# Side-chain changes in a minibinder against a bacterial HPt domain-containing protein

Target sequence (possibly one domain of the protein): MDEMQSCLDVLRNNDVDVDAAVERLMGNDNLYLDFIKRLPEELNLATLRQALAQEDAESFHFHLHNLKGFAINLGIHEIADAAQAGLTEFRASQFRNITKLEGLLEEIEASGEKFASALGEIEEIEHANGES

Starting binder, 74 residues: QDELIELAERLMARATSPGDLAARRLLRRILPNMRDPDDQEAYYHFYKILVEVLAEQVAREERRRRRRRRRRRR

Structure prediction before any mutation:
Amino acid sequence: MDEMQSCLDVLRNNDVDVDAAVERLMGNDNLYLDFIKRLPEELNLATLRQALAQEDAESFHFHLHNLKGFAINLGIHEIADAAQAGLTEFRASQFRNITKLEGLLEEIEASGEKFASALGEIEEIEHANGES
Amino acid sequence: QDELIELAERLMARATSPGDLAARRLLRRILPNMRDPDDQEAYYHFYKILVEVLAEQVAREERRRRRRRRRRRR
Repeated sequence: MDEMQSCLDVLRNNDVDVDAAVERLMGNDNLYLDFIKRLPEELNLATLRQALAQEDAESFHFHLHNLKGFAINLGIHEIADAAQAGLTEFRASQFRNITKLEGLLEEIEASGEKFASALGEIEEIEHANGES
Repeated sequence: QDELIELAERLMARATSPGDLAARRLLRRILPNMRDPDDQEAYYHFYKILVEVLAEQVAREERRRRRRRRRRRR
């Protein structure tokens, strides 16, 4: 198995639908890896939490919608599903169920930490093979 | 909105070398989706980042080509 597939396997082992996402990118594995390395920046958890604390409906919806779209297209269904659940709850009750919205942001944070660790593992694979 | 489409179209025009073929093919594939108002609304942020990443890849290929041309002239 080559270095690229080893990196992609780290993501597959973390339940990312890599194959569907790469197919959407016309099989461009390098592009997919470059793209998914943007994940820590694209979570925007501080902004989401600020919007929740301030009950800023426009900001909460905007940033959660962006996160859902990003996660769906990269095959990160764990984060996409939590973001969608947040949007569904927000449409139903706005900020009246703050505990559920906070719980969903905690799920997104936990998933983000898992994927940050996966990206670190990918960096180690890339460095080890580049030095050989 | 229209800024994203213009950016993608300029990138396609700029991506002229054999090393840019994959980027140009992908931009050609996604443009119809980006032009669809409902699809753009759903995935604008994803498309914006995709174009940014592709622009970086095209810029790297341009730098490689300029370095090769300078070596041949010397």

The site is mostly helical. Target Leu25, Met26, Leu31, Phe35 and Phe70 offer nonpolar surface, bordered by Asp34, Arg38, Glu42, His65 and Asn73. The binder meets it with helices 2 and 3. All structures and outcomes here are computed predictions, not measurements. Each step changes the best design so far and is compared with it.

## The edge at target Asn30 and Asp34

Step 1 is I30R/Q57R. Binder Ile30, in helix 2, has no steady target contact, and Gln57, in helix 3, hydrogen bonds to target Asp34. The variant ranks far lower. Arg57 forms a salt bridge with Asp34 and hydrogen bonds to target Asn30, while Arg30 finds no partner. Since the new bonds look favorable, the cost may come from replacing a nonpolar residue that supports the binder's fold.

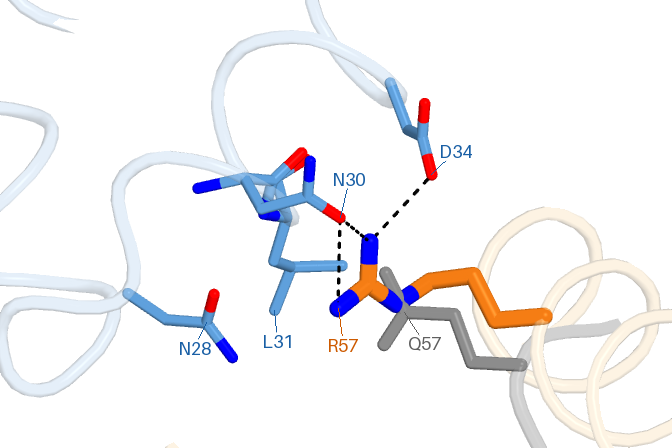
Q57R beside target Asn30, Leu31 and Asp34, with the old side chain gray, the new one orange and target residues blue. In every panel, a dashed line is a polar contact in that particular model; the discussion ignores those that don't recur across predictions.

Step 2 pairs the same change at Gln57 with one at Gly19, a helix 2 residue without steady target contact: G19R/Q57R. The ranking is essentially unchanged, and the starting design stays. Arg57 again bonds to target Asn30 and Asp34, and Arg19 makes no lasting contact. This casts suspicion on I30R in step 1, and suggests that the salt bridge is not enough for a gain.

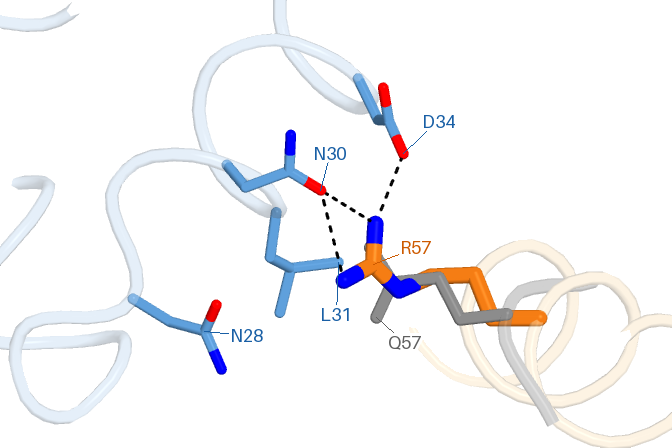
Q57R with target Asn28, Asn30, Leu31 and Asp34.

Step 3, L50G/Q57R, also alters binder Leu50, which rests on target Leu31 and Phe35 from helix 3. The result is a large predicted loss, with no reliable placement of the binder. Glycine removes nonpolar bulk and favors helices poorly, either of which could matter in this background.

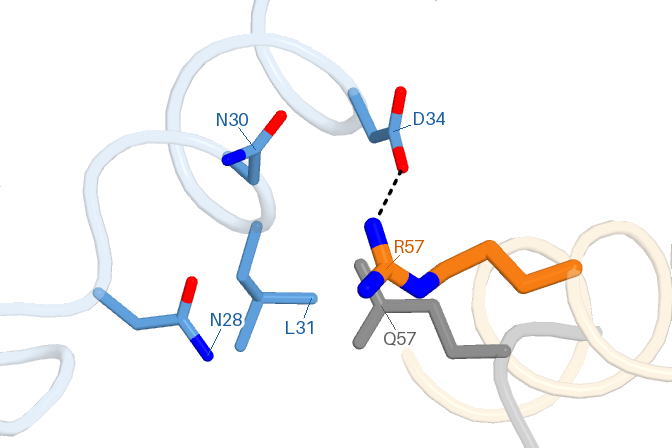
Q57R near target Asn30, Leu31 and Asp34.

Step 4, G19R/R70P, changes Gly19 and Arg70, near the end of helix 3. Neither has a steady target contact. The pair ranks far worse and yields no dependable pose, which the contacts do not explain.

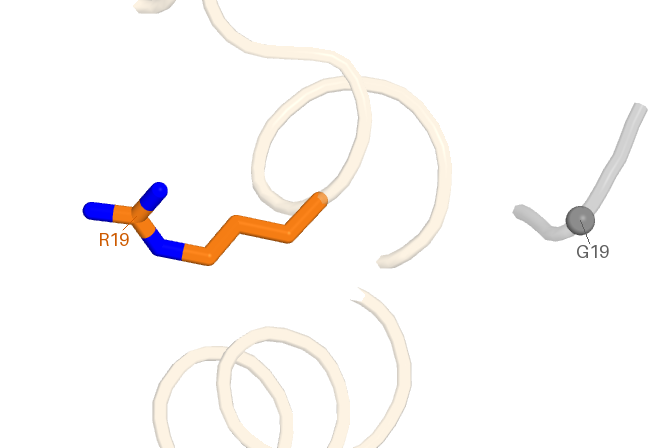
G19R, with the variant laid onto the earlier design's pose and no target residue close enough to draw.

## Helix 3, from target Leu31 to His65

Step 5 is I49A/V53T. Binder Ile49 lies against target Phe35, Arg38, Glu42 and Phe70, and Val53 against Leu31. A large predicted loss follows, and the binder's position becomes uncertain. Shrinking one central side chain while making another polar probably weakens the nonpolar core of the interface.

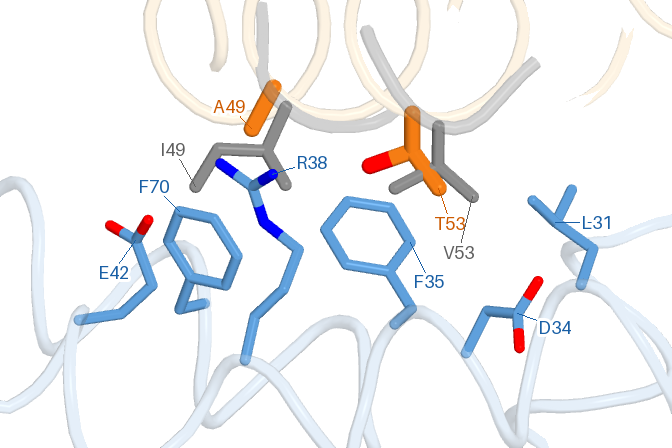
I49A/V53T among target Leu31, Phe35, Arg38, Glu42 and Phe70.

In step 6, V53I/R60P, the changes fall on Val53, next to target Leu31, and Arg60, which forms a salt bridge with target Asp34. This variant ranks far lower, without a trustworthy pose. Isoleucine is a modest enlargement, whereas proline removes the charge and disrupts helical hydrogen bonding, making it the likelier cause.

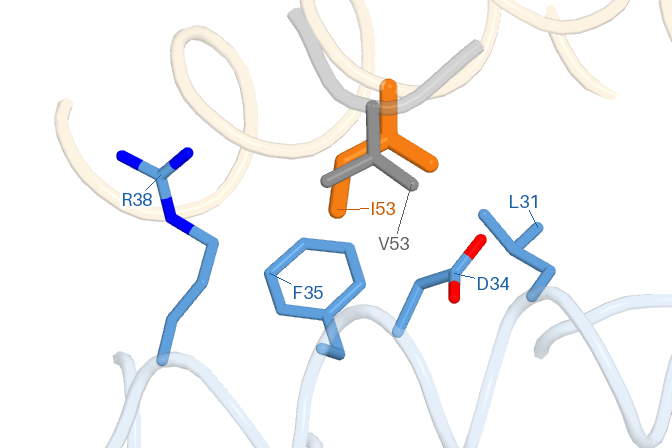
V53I facing target Leu31, Asp34, Phe35 and Arg38.

Step 7, E41A/Y43F, moves to the start of helix 3, where the backbone of Glu41 hydrogen bonds to target His65 and Tyr43 meets target Gly69. It ranks far worse. Ala41 only grazes target Asn66 and Phe43 has no steady contact, although binder Asp39 gains a salt bridge with target Lys68. This end of the helix may be seated less well.

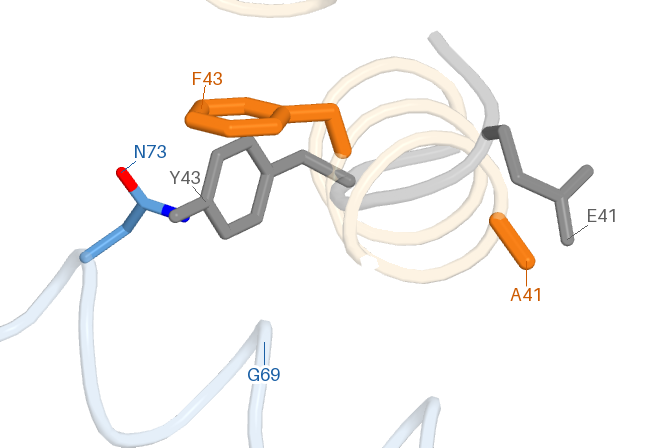
E41A/Y43F near target Gly69 and Asn73.

Step 8 is Q57H/R66A, replacing the glutamine bonded to target Asp34 and a helix 3 arginine without steady target contact. The predicted loss is large, and no convincing pose emerges. Histidine may reach Asp34 less readily than glutamine or arginine, though its effect is not isolated.

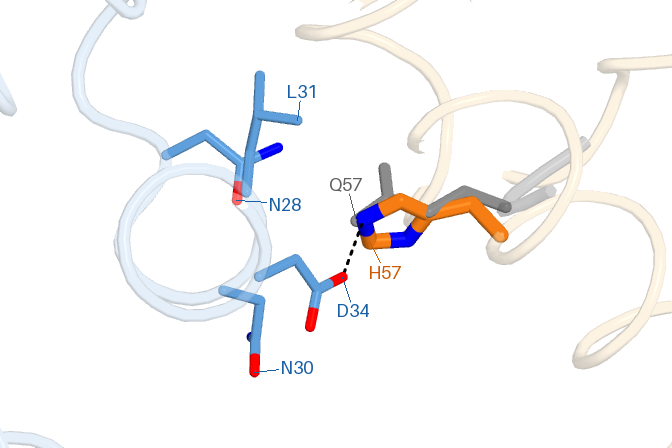
Q57H beside target Asn30, Leu31 and Asp34.

Step 9, E41Q/R60S, alters the binder residues bonded to target His65 and Asp34, respectively. The design ranks far lower and cannot be placed reliably. Serine cannot keep the salt bridge to Asp34, and Gln41 lacks glutamate's charge, so either could contribute.

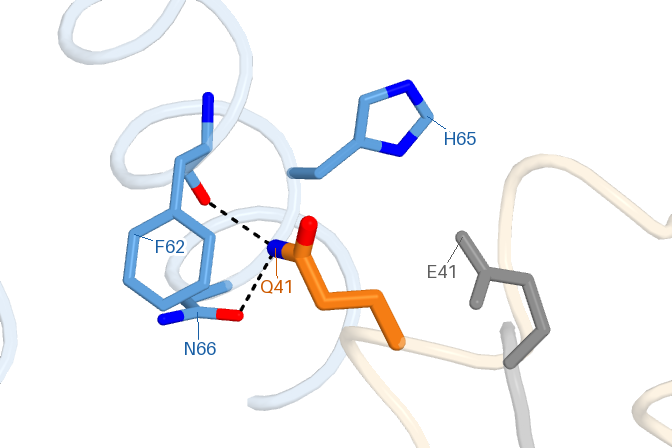
E41Q with target Phe62, His65 and Asn66.

Step 10 is R25Y/E41M. Binder Arg25, in helix 2, leans on target Met26, and Glu41 has its backbone bond to target His65. The variant ranks worse. Tyr25 keeps the Met26 contact and Met41 reaches target Phe62, but the His65 bond and the contact between Tyr43 and target Gly69 disappear. The added nonpolar contact apparently does not compensate.

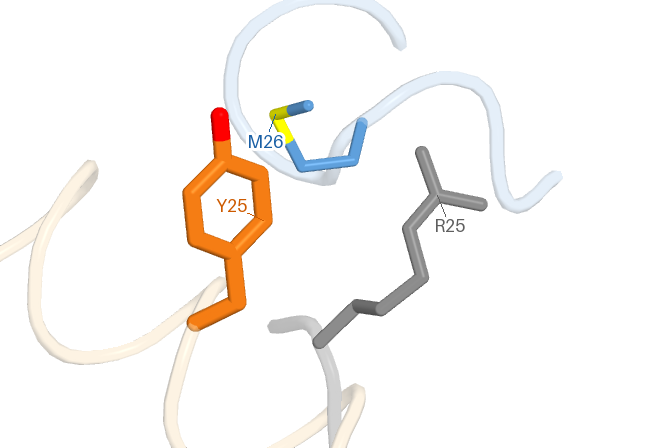
R25Y against target Met26.

Step 11, E41M/L50I, replaces Glu41 again, along with the leucine on target Leu31 and Phe35. The outcome is a large predicted loss with an unresolved pose. Isoleucine branches close to the backbone and may fit poorly here. Glu41 could also matter, since an acidic residue at a helix's start often stabilizes it and every variant replacing it ranks lower.

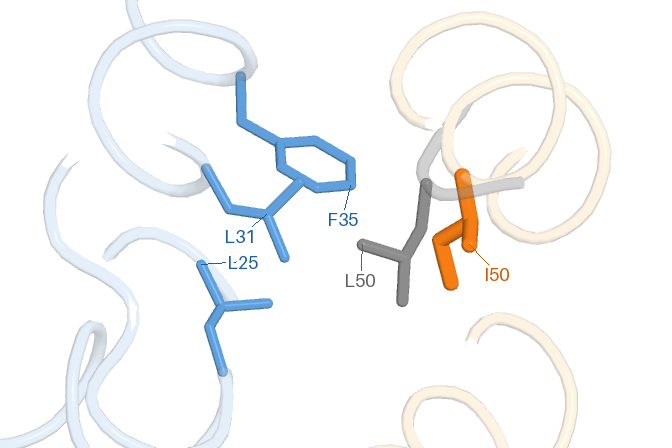
L50I near target Leu25, Leu31 and Phe35.

## The surface around target Leu31 and Phe35

Step 12 is V53I/Q57R, changing the valine on target Leu31 and the glutamine bonded to target Asp34. It ranks higher and becomes the best design so far. Ile53 touches Asp34 and Phe35 as well as Leu31, while Arg57 bonds to target Asn30 and Asp34. Because Arg57 brought no gain in step 2, fuller packing by Ile53 is a plausible contributor, alone or together with the arginine.

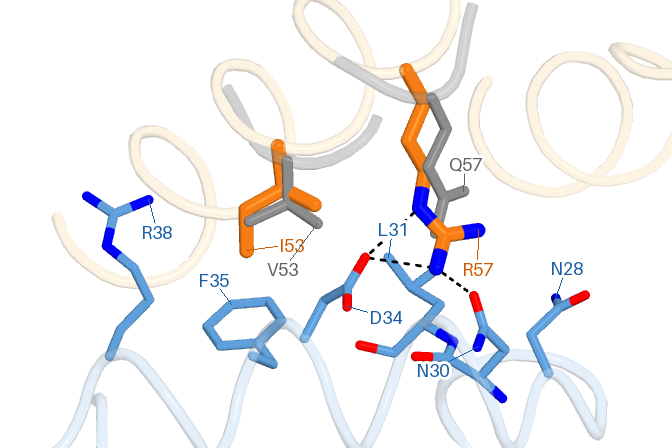
V53I/Q57R along target Asn30, Leu31, Asp34, Phe35 and Arg38.

Step 13, L26A/L50G, trims binder Leu26, which contacts target Leu25 and Met26, and Leu50, which covers target Leu31 and Phe35. There is a predicted gain, and both changes are kept. Ala26 retains the leucine's partners, while Gly50 scarcely reaches Phe35. Binder Ala23 now meets Leu31 and Leu27 meets both Leu31 and Phe35, although the bond from Glu41 to target His65 is lost. The smaller residues seem to let helix 2 settle onto the patch. L50G was part of a large loss in step 3, so its effect probably depends on its neighbors.

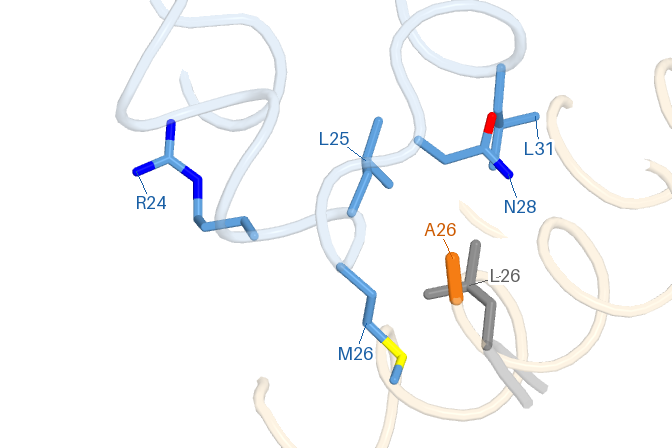
L26A beside target Leu25, Met26 and Leu31.

Step 14 is E9A/R14E, at helix 1 positions with no steady target contact. The design ranks far worse. Neither new residue engages the target, yet binder Leu27 loses target Leu31 and Phe35, and Ala26 loses target Leu25. Altered charges within the binder may shift helix 2 indirectly.

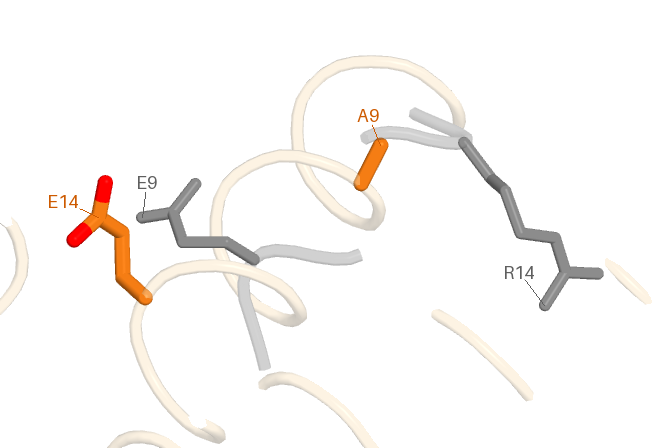
E9A/R14E, with the old binder laid onto the new pose and no target residue near enough to draw.

Step 15, Y43L/I53W, replaces Tyr43, now only brushing target Asn73, and Ile53, now against target Asp34 and Phe35. It ranks far lower, with no credible pose. Tryptophan may be too bulky for a space that accepts valine or isoleucine, though losing the tyrosine may also count.

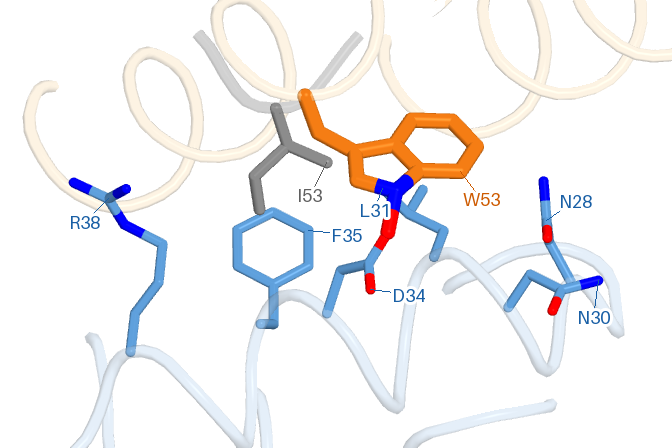
I53W among target Leu31, Asp34, Phe35 and Arg38.

## Helix 2, from target Leu25 to Phe35

Step 16 is A26V/Y43F. Binder Ala26 sits on target Leu25 and Met26, and Tyr43 is at the fringe of target Asn73. The result is a predicted loss. Val26 adds contacts with target Asn28 and Leu31, but binder Leu27 leaves Leu31 and Phe35, and Phe43 has no steady partner. As with the original leucine, extra bulk at position 26 may hold Leu27 off the patch.

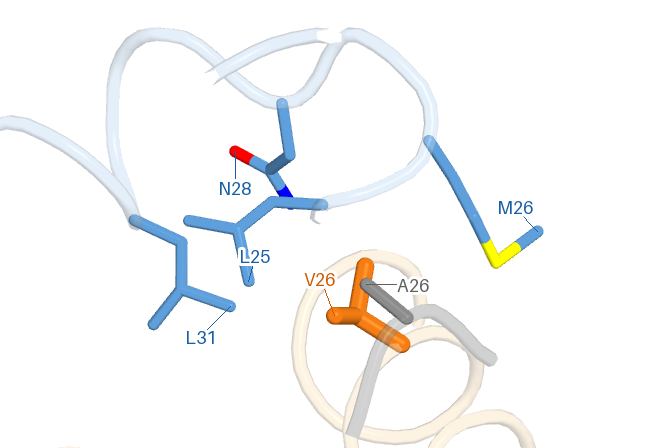
A26V with target Leu25, Met26, Asn28 and Leu31.

Step 17 applies G19R/R70P to the best design so far, in which Gly19 just brushes target Asn28 and Arg70 has no steady contact. It ranks better, and both changes are carried forward. Arg19 lies against target Asn30, while Pro70 stays clear of the target. Binder Ile53 gains contact with target Arg38 as Ile49 loses it, and Glu56 forms a salt bridge with that arginine. The same pair ranked far worse in step 4, so the repacking of helix 2 may be what brings Arg19 within reach. Neither change is isolated.

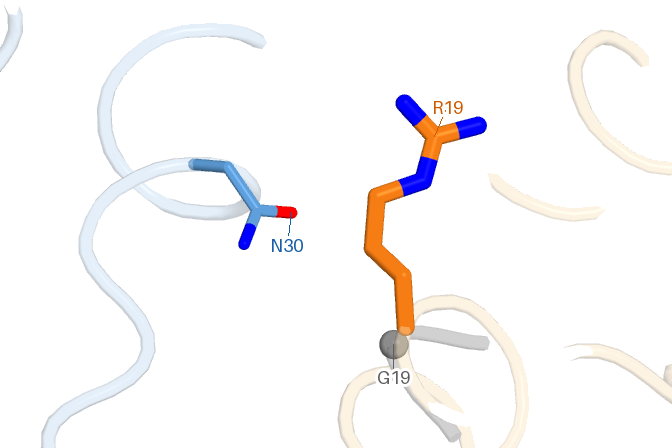
G19R next to target Asn30.

Step 18, L27R/Y43F, changes the leucine on target Leu31 and Phe35 and the tyrosine skimming target Asn73. The predicted loss is large. Neither new residue holds a contact, the pose shifts, and binder Arg19, Ala23 and Ala26 lose target Asn30, Leu31 and Leu25, respectively. A charged side chain probably cannot replace leucine on this nonpolar surface, although Y43F also accompanies losses in steps 7 and 16.

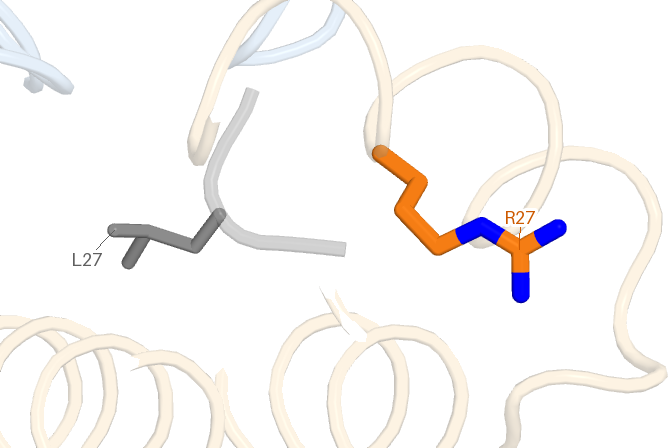
L27R, with the old binder laid onto the new pose and no target residue close enough to draw.

## The interface as a whole

The best design overall comes from step 17 and carries G19R/L26A/L50G/V53I/Q57R/R70P. It ranks far higher than the start, and its interface is predicted with confidence.

Final sequence: QDELIELAERLMARATSPRDLAARRALRRILPNMRDPDDQEAYYHFYKIGVEILAERVAREERRRRRRRPRRRR

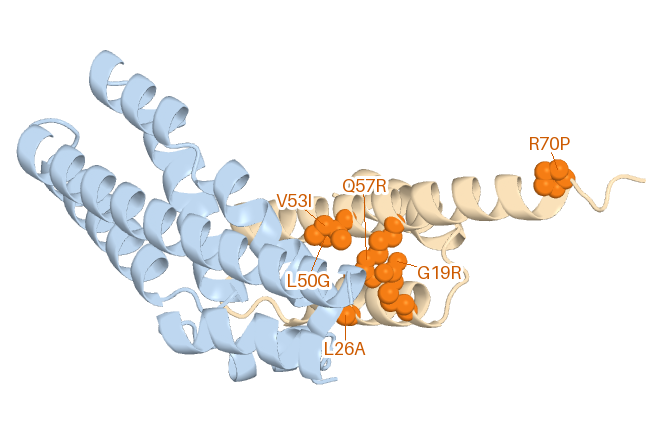
The final complex, with the target pale blue, the binder pale orange and side chains that differ from the start as orange spheres.

The predictions favor close nonpolar packing on target Leu31, Phe35 and Phe70, supplied by binder Ala23, Leu27, Phe46, Ile49 and Ile53. Small residues at binder positions 26 and 50 are favored together, apparently making room for Leu27, with Ala26 covering target Leu25 and Met26.

Around this core, the modelled interface pairs complementary charges and hydrogen-bonding groups. Binder Arg57 meets target Asp34 and Asn30, Glu52 and Glu56 meet target Arg38, His45 meets target Glu42, and Asp39 meets target His65 and Lys68. Binder Arg19 adds contact with Asn30.

The predictions disfavor variants with arginine at binder position 27 or 30, alanine at 49, threonine or tryptophan at 53, or proline at 60. Variants replacing Glu41, Tyr43 or the helix 1 charges at 9 and 14 also rank lower. All these changes come in pairs, so individual blame is uncertain, and a change disfavored in one background can be favored once the neighboring packing differs.